# Redesigning a minibinder for a Blautia phosphohydrolase

The target was a phosphohydrolase from Blautia.

Target sequence: MSFRKGVVRVIEEAKKLAEKYLDEKTYQHSERVARYTEQNRMIPEHLRERCIALAWIHDVWEDSDCGTAEILALDETRRLVKYMNYITHGKNEESYEDYIISIKNAQTIYPEVWWVKLADMKDHLSQRDTLTERLKNKYSKALAILL

Starting binder sequence: MDVLIILDLIEEEEREEGGLTEEELREISREMEPASRRDRRLYFRAVAEFDRRYGLRGRSFTREEMRALAREFRAFYREERARAAA

Structure prediction before any mutation:
Amino acid sequence: MSFRKGVVRVIEEAKKLAEKYLDEKTYQHSERVARYTEQNRMIPEHLRERCIALAWIHDVWEDSDCGTAEILALDETRRLVKYMNYITHGKNEESYEDYIISIKNAQTIYPEVWWVKLADMKDHLSQRDTLTERLKNKYSKALAILL
Amino acid sequence: MDVLIILDLIEEEEREEGGLTEEELREISREMEPASRRDRRLYFRAVAEFDRRYGLRGRSFTREEMRALAREFRAFYREERARAAA
């Protein structure tokens, strides 16, 4: 078999995976998070592609039955699977605050997760039609931990 | 330190320093990479319980201590998987 592929962008494959598994509302959230991530000039350039890819898929383990094998197929380095372990909140297994602290603690080895979580928080705080006072307090506390 | 961080640092050490074959490294990865949503929930529970049980946050560890914790977690998670499968 002849290997004949153009350069396969991990971002485009991540977007397809998000489209496959996420409902429309969550997909649109992921699209905004990816856009915020792409536009964030503070993200070191060598991390940007992986951050954008992660932004697209960051909710597929929380909000769908997307399996590990499909994420491994996106990224031969296996880094996206590692990021997914941190960015996915196991809601019944850990508090939201502990989840956020784990992302902050991982910043030294996986800054990509931290950058994408900041973009995620930006989107949540921007959704005024669903942002109750309780959620505002929750996300503001989370942002204080991250920064 | 969180157990996920310890696991990732030790995995990198194992790939770089040797002592394990490529086959052994693949087997460890396969065991620790949950395949299904149910297995992922079990994995996250194991991580959270291990972190709490050992009081890992706010502590630093030597490299040897991290290797021991990684081995202990892998054994803990294997046991949890076996229990869930029964």
């Amino acid at each position: 078999m002849s290997f004949r592929k153009g350069v396969v962008r991990v971002i485009e494959e991540a977007k397809k995976l998000a489209e496959k598994y996420l409902d429309e509302k969550t997909y649109q959230h992921s699209e905004r998070v990816a856009r915020y991530t792409e536009q964030n000039r503070m993200i070191p350039e060598h991390l940007r592609e992986r951050c954008i890819a992660l932004a697209w898929i960051h909710d597929v383990w929380e909000d769908s039955d997307c399996g590990t094998a499909e994420i491994l197929a996106l990224d031969e380095t296996r880094r996206l699977v590692k990021y997914m372990n941190y960015i996915t909140h196991g809601k019944n297994e850990e508090s939201y605050e502990d989840y956020i602290i784990s992302i902050k603690n991982a910043q030294t080895i996986y800054p990509e997760v931290w950058w994408v979580k900041l973009a995620d928080m930006k989107d949540h705080l921007s959704q005024r039609d669903t942002l109750t006072e309780r959620l505002k307090n929750k996300y503001s506390k989370a942002l204080a931990i991250l920064l | 330190m969180d157990v996920l961080i310890i696991l990732d640092l030790i995995e990198e050490e194992e790939r770089e320093e040797g002592g394990l074959t490529e086959e052994e490294l693949r087997e460890i990865s396969r065991e620790m990479e949950p395949a299904s949503r149910r297995d992922r929930r079990l994995y996250f529970r194991a991580v959270a319980e291990f972190d709490r049980r050992y009081g890992l946050r706010g502590r630093s560890f030597t490299r040897e201590e991290m290797r021991a914790l990684a081995r202990e977690f892998r054994a803990f998670y294997r046991e949890e998987r076996a229990r869930a499968a029964a």

All structures and binding effects described here were predicted from computer models, not measured.

## The first helix and the binder's arginines

Round 1 made the change V3I, which left predicted binding about the same. Neither valine nor isoleucine at this position in the binder's first helix kept a steady contact with the target. The starting design remained the parent sequence, the basis for each round until a variant scored above it.

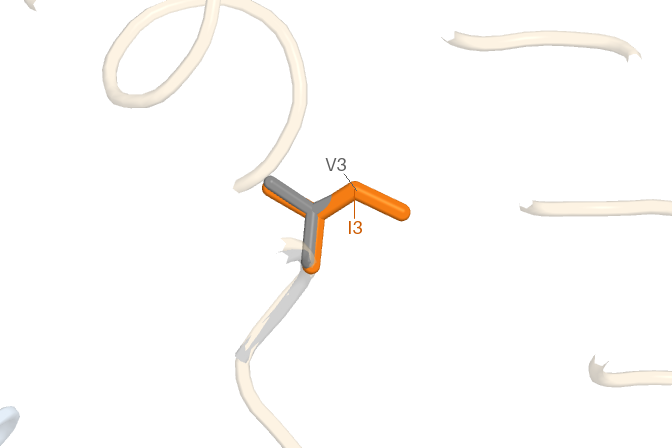
V3I, with the old side chain gray and the new one orange; target residues, blue in other close-ups, are too distant to appear. Dashes in these pictures mark polar contacts in a single prediction; the text counts only contacts that most of the models share.

Round 2 combined L9I with R57H and scored far below the parent sequence. Leu9, in the first helix, had only grazed target Ile109, and isoleucine made no lasting contact. The binder's loop residue Arg57 had rested against target Asp98 and Ile101, forming a salt bridge to Asp98 and a hydrogen bond to its backbone. Histidine, shorter and mostly uncharged, kept none of this. That may explain the loss, although L9I could have contributed.

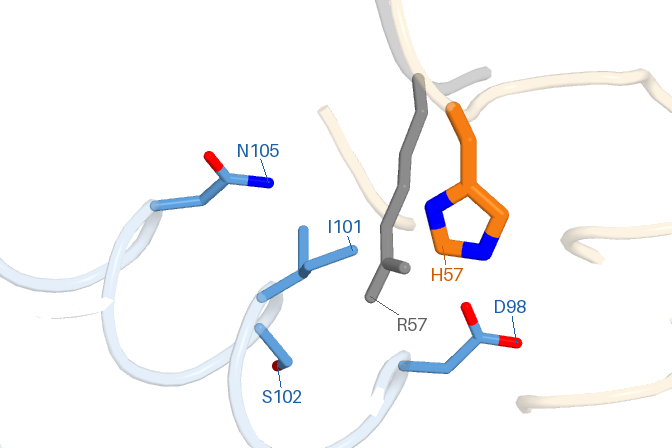
R57H beside target Asp98, Ile101, Ser102 and Asn105.

In round 3, R37N and R41V, both in the binder's third helix, were predicted to impair binding. Arg37 had formed a salt bridge with target Asp65 and a hydrogen bond to the backbone of target Glu62. Asparagine still touched Asp65 and hydrogen-bonded to it, but lost the charge pairing and the backbone bond. Binder position 41 only brushed target Glu93 with either side chain.

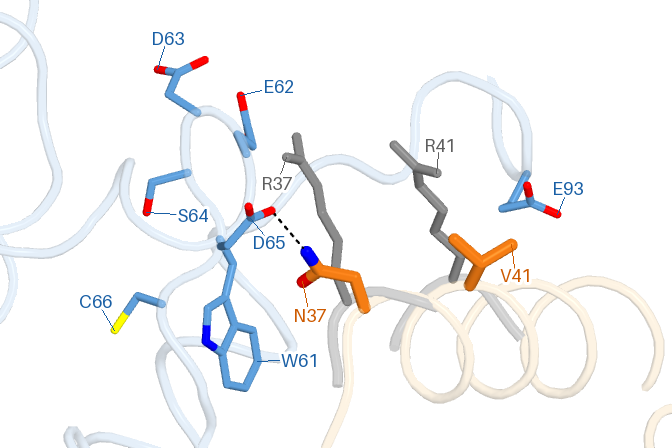
R37N and R41V with target Trp61 through Cys66 and Glu93.

Round 4 paired D8Y with R41K, for a large predicted loss. In the first helix, binder Asp8 had made a salt bridge to target Lys82, hydrogen-bonded to Tyr86 and leaned against Tyr110, whereas binder Arg41 was peripheral. The variant could not be placed reliably on the target, so its contacts were unknown. A bulky, neutral tyrosine plausibly suited this site poorly, but it was not tested alone.

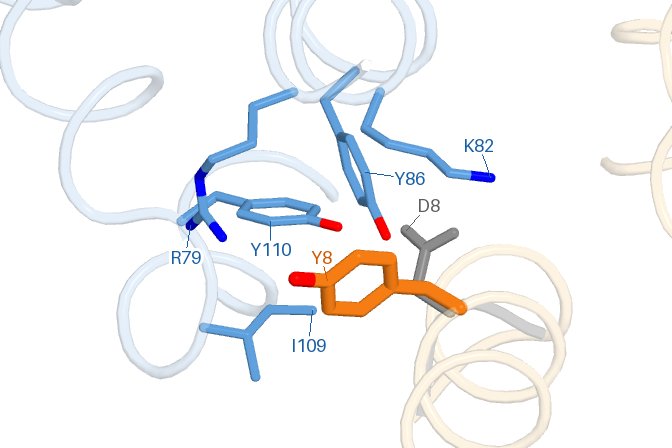
D8Y laid onto the earlier design's pose, near target Lys82, Tyr86 and Tyr110.

With R37N and F44Q in round 5, predicted binding was weaker. Binder Asn37 behaved as before. Further along the third helix, Phe44 had packed against target Thr88, while glutamine only skimmed that area. Binder Arg40 also lost its hydrogen bond to the backbone of target Cys66. Both variants containing R37N thus fared worse, suggesting a preference for arginine without isolating it.

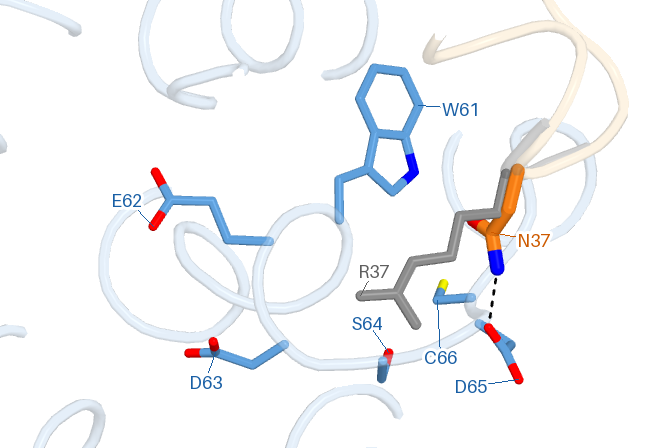
R37N alongside target residues Trp61 through Cys66.

Round 6 introduced I5L, which was predicted to stabilize the complex. Binder Ile5, in the first helix, had lain against target Tyr86, Asn105, Ala106 and Ile109. Leucine retained the packing with Asn105 and Ile109, and its backbone still hydrogen-bonded to Tyr86. Elsewhere, binder Asp2 switched its hydrogen bond from target Asn105 to Ser102, binder Arg37 and Ala48 met target Ser64 and Glu93 respectively, and binder Arg57 left target Ile101. Leucine's greater tendency to form helices may have helped, but the local contacts did not explain the gain. I5L entered the parent sequence.

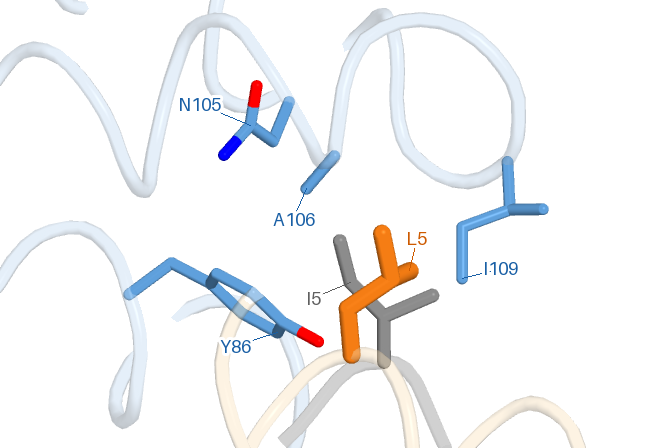
I5L among target Tyr86, Asn105, Ala106 and Ile109.

## Around target Arg78, Lys82 and Asp98

Round 7 brought L25Y and R26E into the binder's second helix and was predicted to improve binding. Neither old residue had steadily touched the target. Now Tyr25 lay against target Arg78 and Glu26 formed a salt bridge with it, although binder Arg57 lost a salt bridge to target Glu94. Aromatic rings and carboxylates both complement arginine's flat, positive end, so either change could have helped. Both were carried forward.

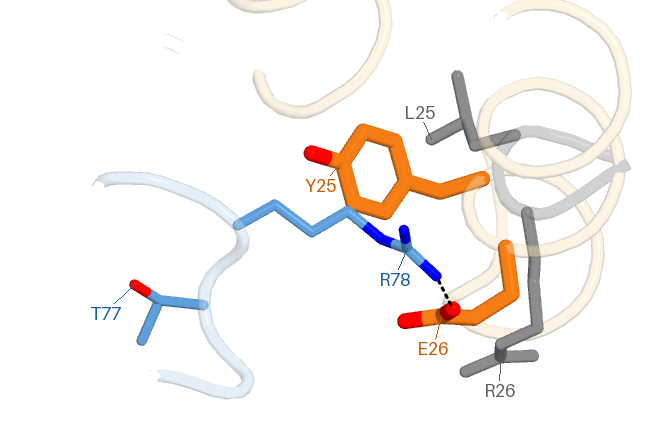
L25Y and R26E next to target Thr77 and Arg78.

In round 8, R57F was predicted to destabilize the complex greatly. Phenylalanine found target Ile101 but gave up the packing and salt bridge with target Asp98, and binder Arg37 lost some packing too. As with histidine earlier, the result suggested that this loop position needed a long, positive side chain.

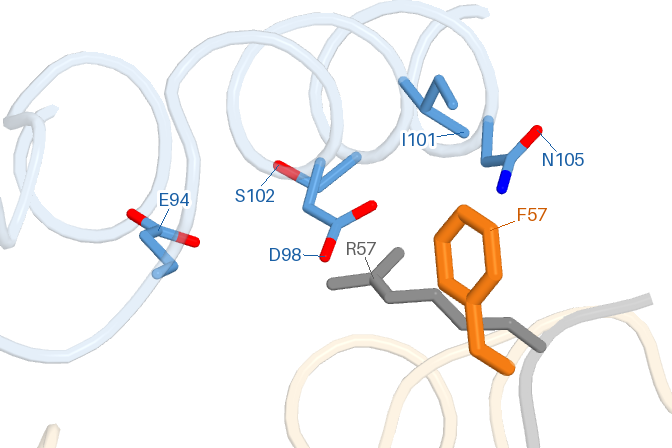
R57F with nearby target residues, including Glu94, Asp98 and Ile101.

E33L, in round 9, scored below the parent sequence. Binder Glu33, in the loop before the third helix, had formed a salt bridge with target Arg78. Leucine settled against target Val81 instead, and that hydrophobic contact apparently did not repay the lost charge pair.

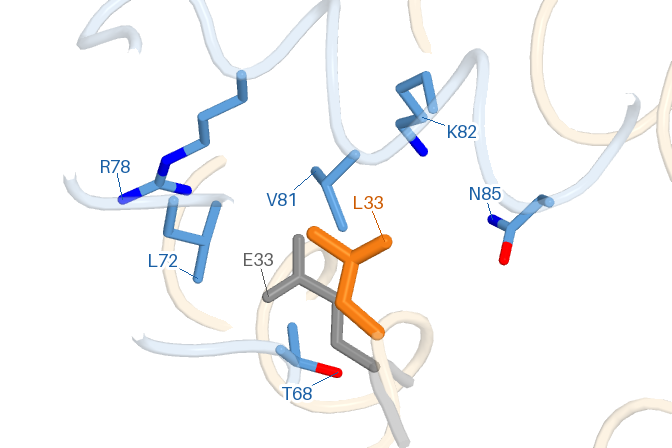
E33L near target Thr68, Leu72, Arg78 and Val81.

Round 10 joined E11V to S29I, and predicted binding was much weaker. Valine removed the salt bridge from Glu11, in the binder's first helix, to target Lys82. In the second helix, Ile29 touched target Arg78 as serine had, but binder Tyr25 lost its packing on Arg78, as did binder Asp8 on Lys82. Disruption at either basic residue could have been responsible.

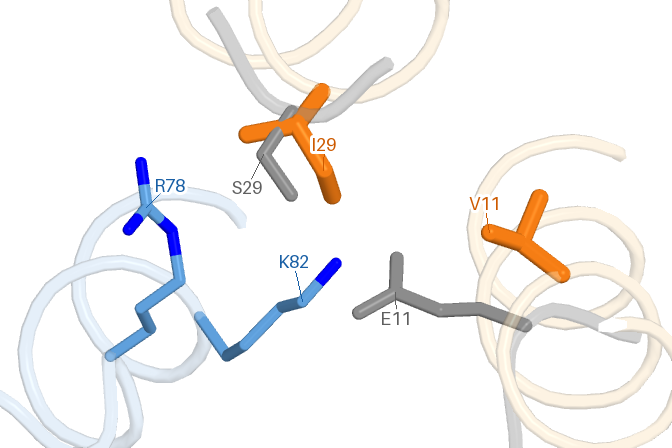
S29I and E11V with target Arg78 and Lys82.

## The binder's N-terminus, third helix and preceding loop

Round 11 tested D2V and gave a predicted loss. Asp2, in the binder's N-terminal loop, had hydrogen-bonded to target Ser102. Valine's side chain could not do so and found no steady partner, suggesting that a polar group suited this position better.

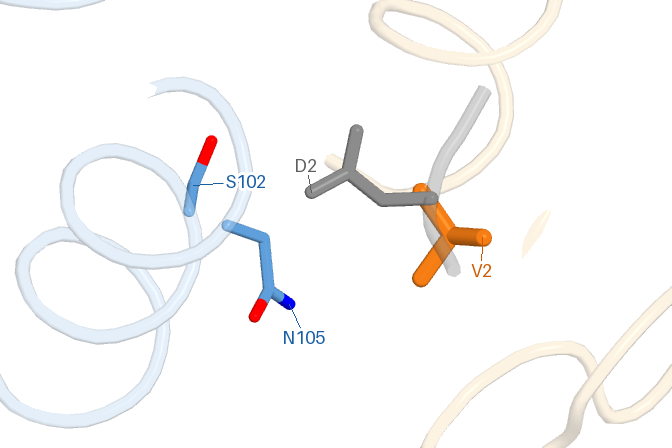
D2V beside target Ser102 and Asn105.

R40A, in round 12, was predicted to impair binding severely. From the third helix, binder Arg40 had packed against target Trp61 and hydrogen-bonded to the target backbone at Trp61, Ser64 and Cys66. Alanine lost all of these contacts. Backbone carbonyls readily accept hydrogen bonds from arginine, which probably made this side chain an anchor.

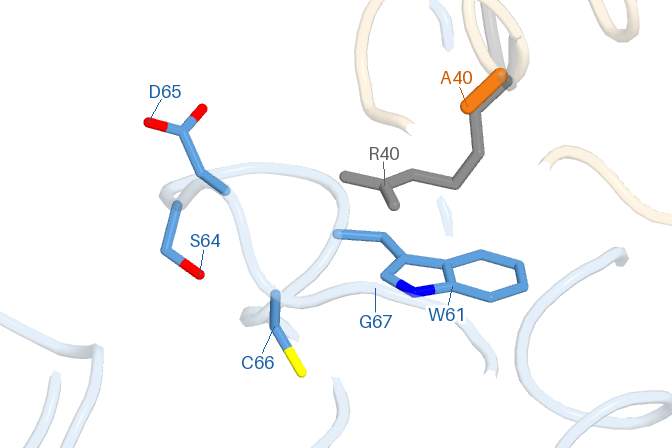
R40A facing target Trp61 and Ser64 through Gly67.

Round 13 tried E33R, which was predicted to destabilize the complex. The new arginine lay across target Thr68, Leu72 and Val81, but the salt bridge to target Arg78 vanished, and binder Tyr25 and Ser29 lost their packing there. Together with E33L, this implied that negative charge mattered more here than added packing.

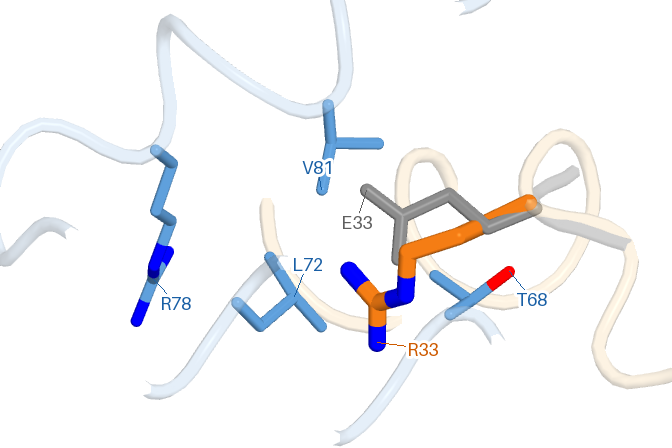
E33R among target Thr68, Leu72, Arg78 and Val81.

In round 14, E14D with F44R scored about level with the parent sequence and was not kept. Binder position 14, in the first helix, made no steady contact either way. Phe44 had rested on target Thr88 and Glu93. Arginine hydrogen-bonded to the backbone of target Asn85 and Thr88, touched Gly90 and Glu93, and formed a salt bridge with Glu94. The cost of stripping water from these polar groups may have offset the new bonds.

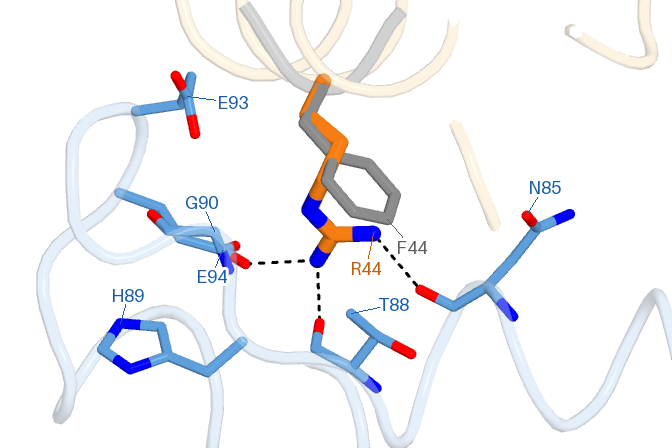
F44R with target Asn85, Thr88, His89, Gly90, Glu93 and Glu94.

Round 15, R40Q, produced a large predicted loss. Glutamine still packed against target Trp61 but made none of arginine's hydrogen bonds to the target backbone, and binder Arg37 lost its bond to target Glu62. Touching the tryptophan seemed insufficient by itself.

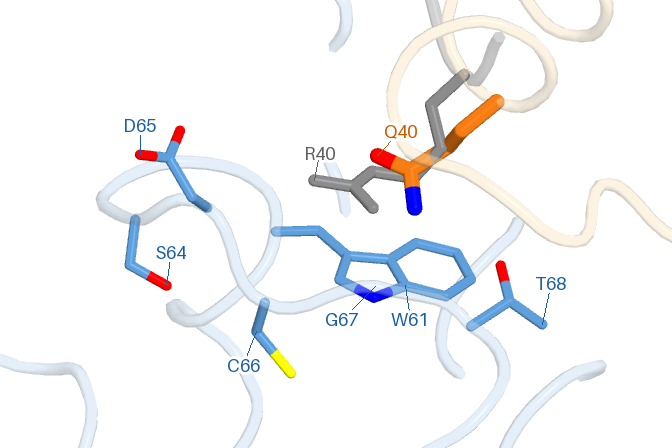
R40Q near target Trp61 and Ser64 through Thr68.

With R40H in round 16, the design scored far below the parent sequence. Histidine also preserved the contact with target Trp61 without the backbone bonds. Alanine, glutamine and histidine together pointed to a need for arginine's reach and its charged, hydrogen-donating tip.

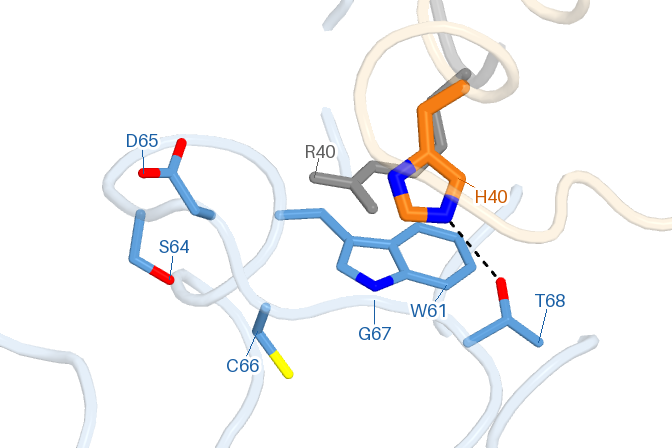
R40H beside target Trp61 and Ser64 through Thr68.

Round 17 combined Y25L and A35D, leaving predicted binding essentially unchanged. Binder Leu25 lost tyrosine's contact with target Arg78. In the binder's loop, Ala35 had scarcely reached target Gly67 and Thr68, whereas aspartate packed against Gly67 and hydrogen-bonded to the backbone of Thr68 and Ala69. A loss and a gain may have cancelled, or both may have mattered little. Neither change was kept.

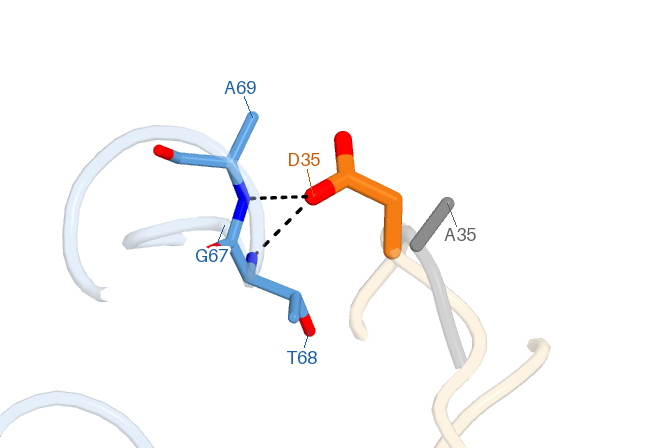
A35D with target Gly67, Thr68 and Ala69.

## The interface as a whole

The best design carried I5L, L25Y and R26E. It scored above the starting design, and its interface was predicted with confidence.

Final binder sequence: MDVLLILDLIEEEEREEGGLTEEEYEEISREMEPASRRDRRLYFRAVAEFDRRYGLRGRSFTREEMRALAREFRAFYREERARAAA

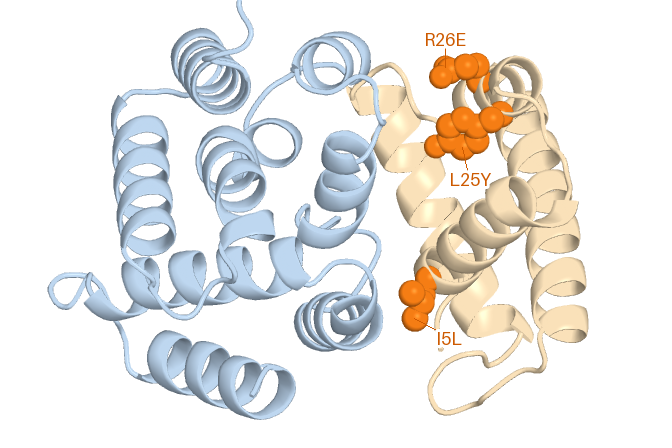
The final complex, with the target pale blue, the binder pale orange and side chains that differ from the start as orange spheres.

The predictions most strongly favored arginine at binder positions 40 and 57, the former bonding to the target backbone around Trp61 to Cys66 and the latter pairing with target Asp98. They also favored binder Glu33 opposite target Arg78, with Tyr25 and Glu26 supported jointly. Near the binder's N-terminus, they preferred a hydrogen-bonding Asp2, and Leu5 against target Asn105 and Ile109. Paired changes gave less certain support for acidic binder residues at 8 and 11 facing target Lys82, and for binder Arg37 facing target Asp65.

Binder positions 3, 14, 35 and 44 appeared more tolerant in the variants that scored level. The changes to avoid, by these predictions, were shortening Arg40 and trading an established salt bridge or hydrogen bond for a hydrophobic side chain, even one that found new packing.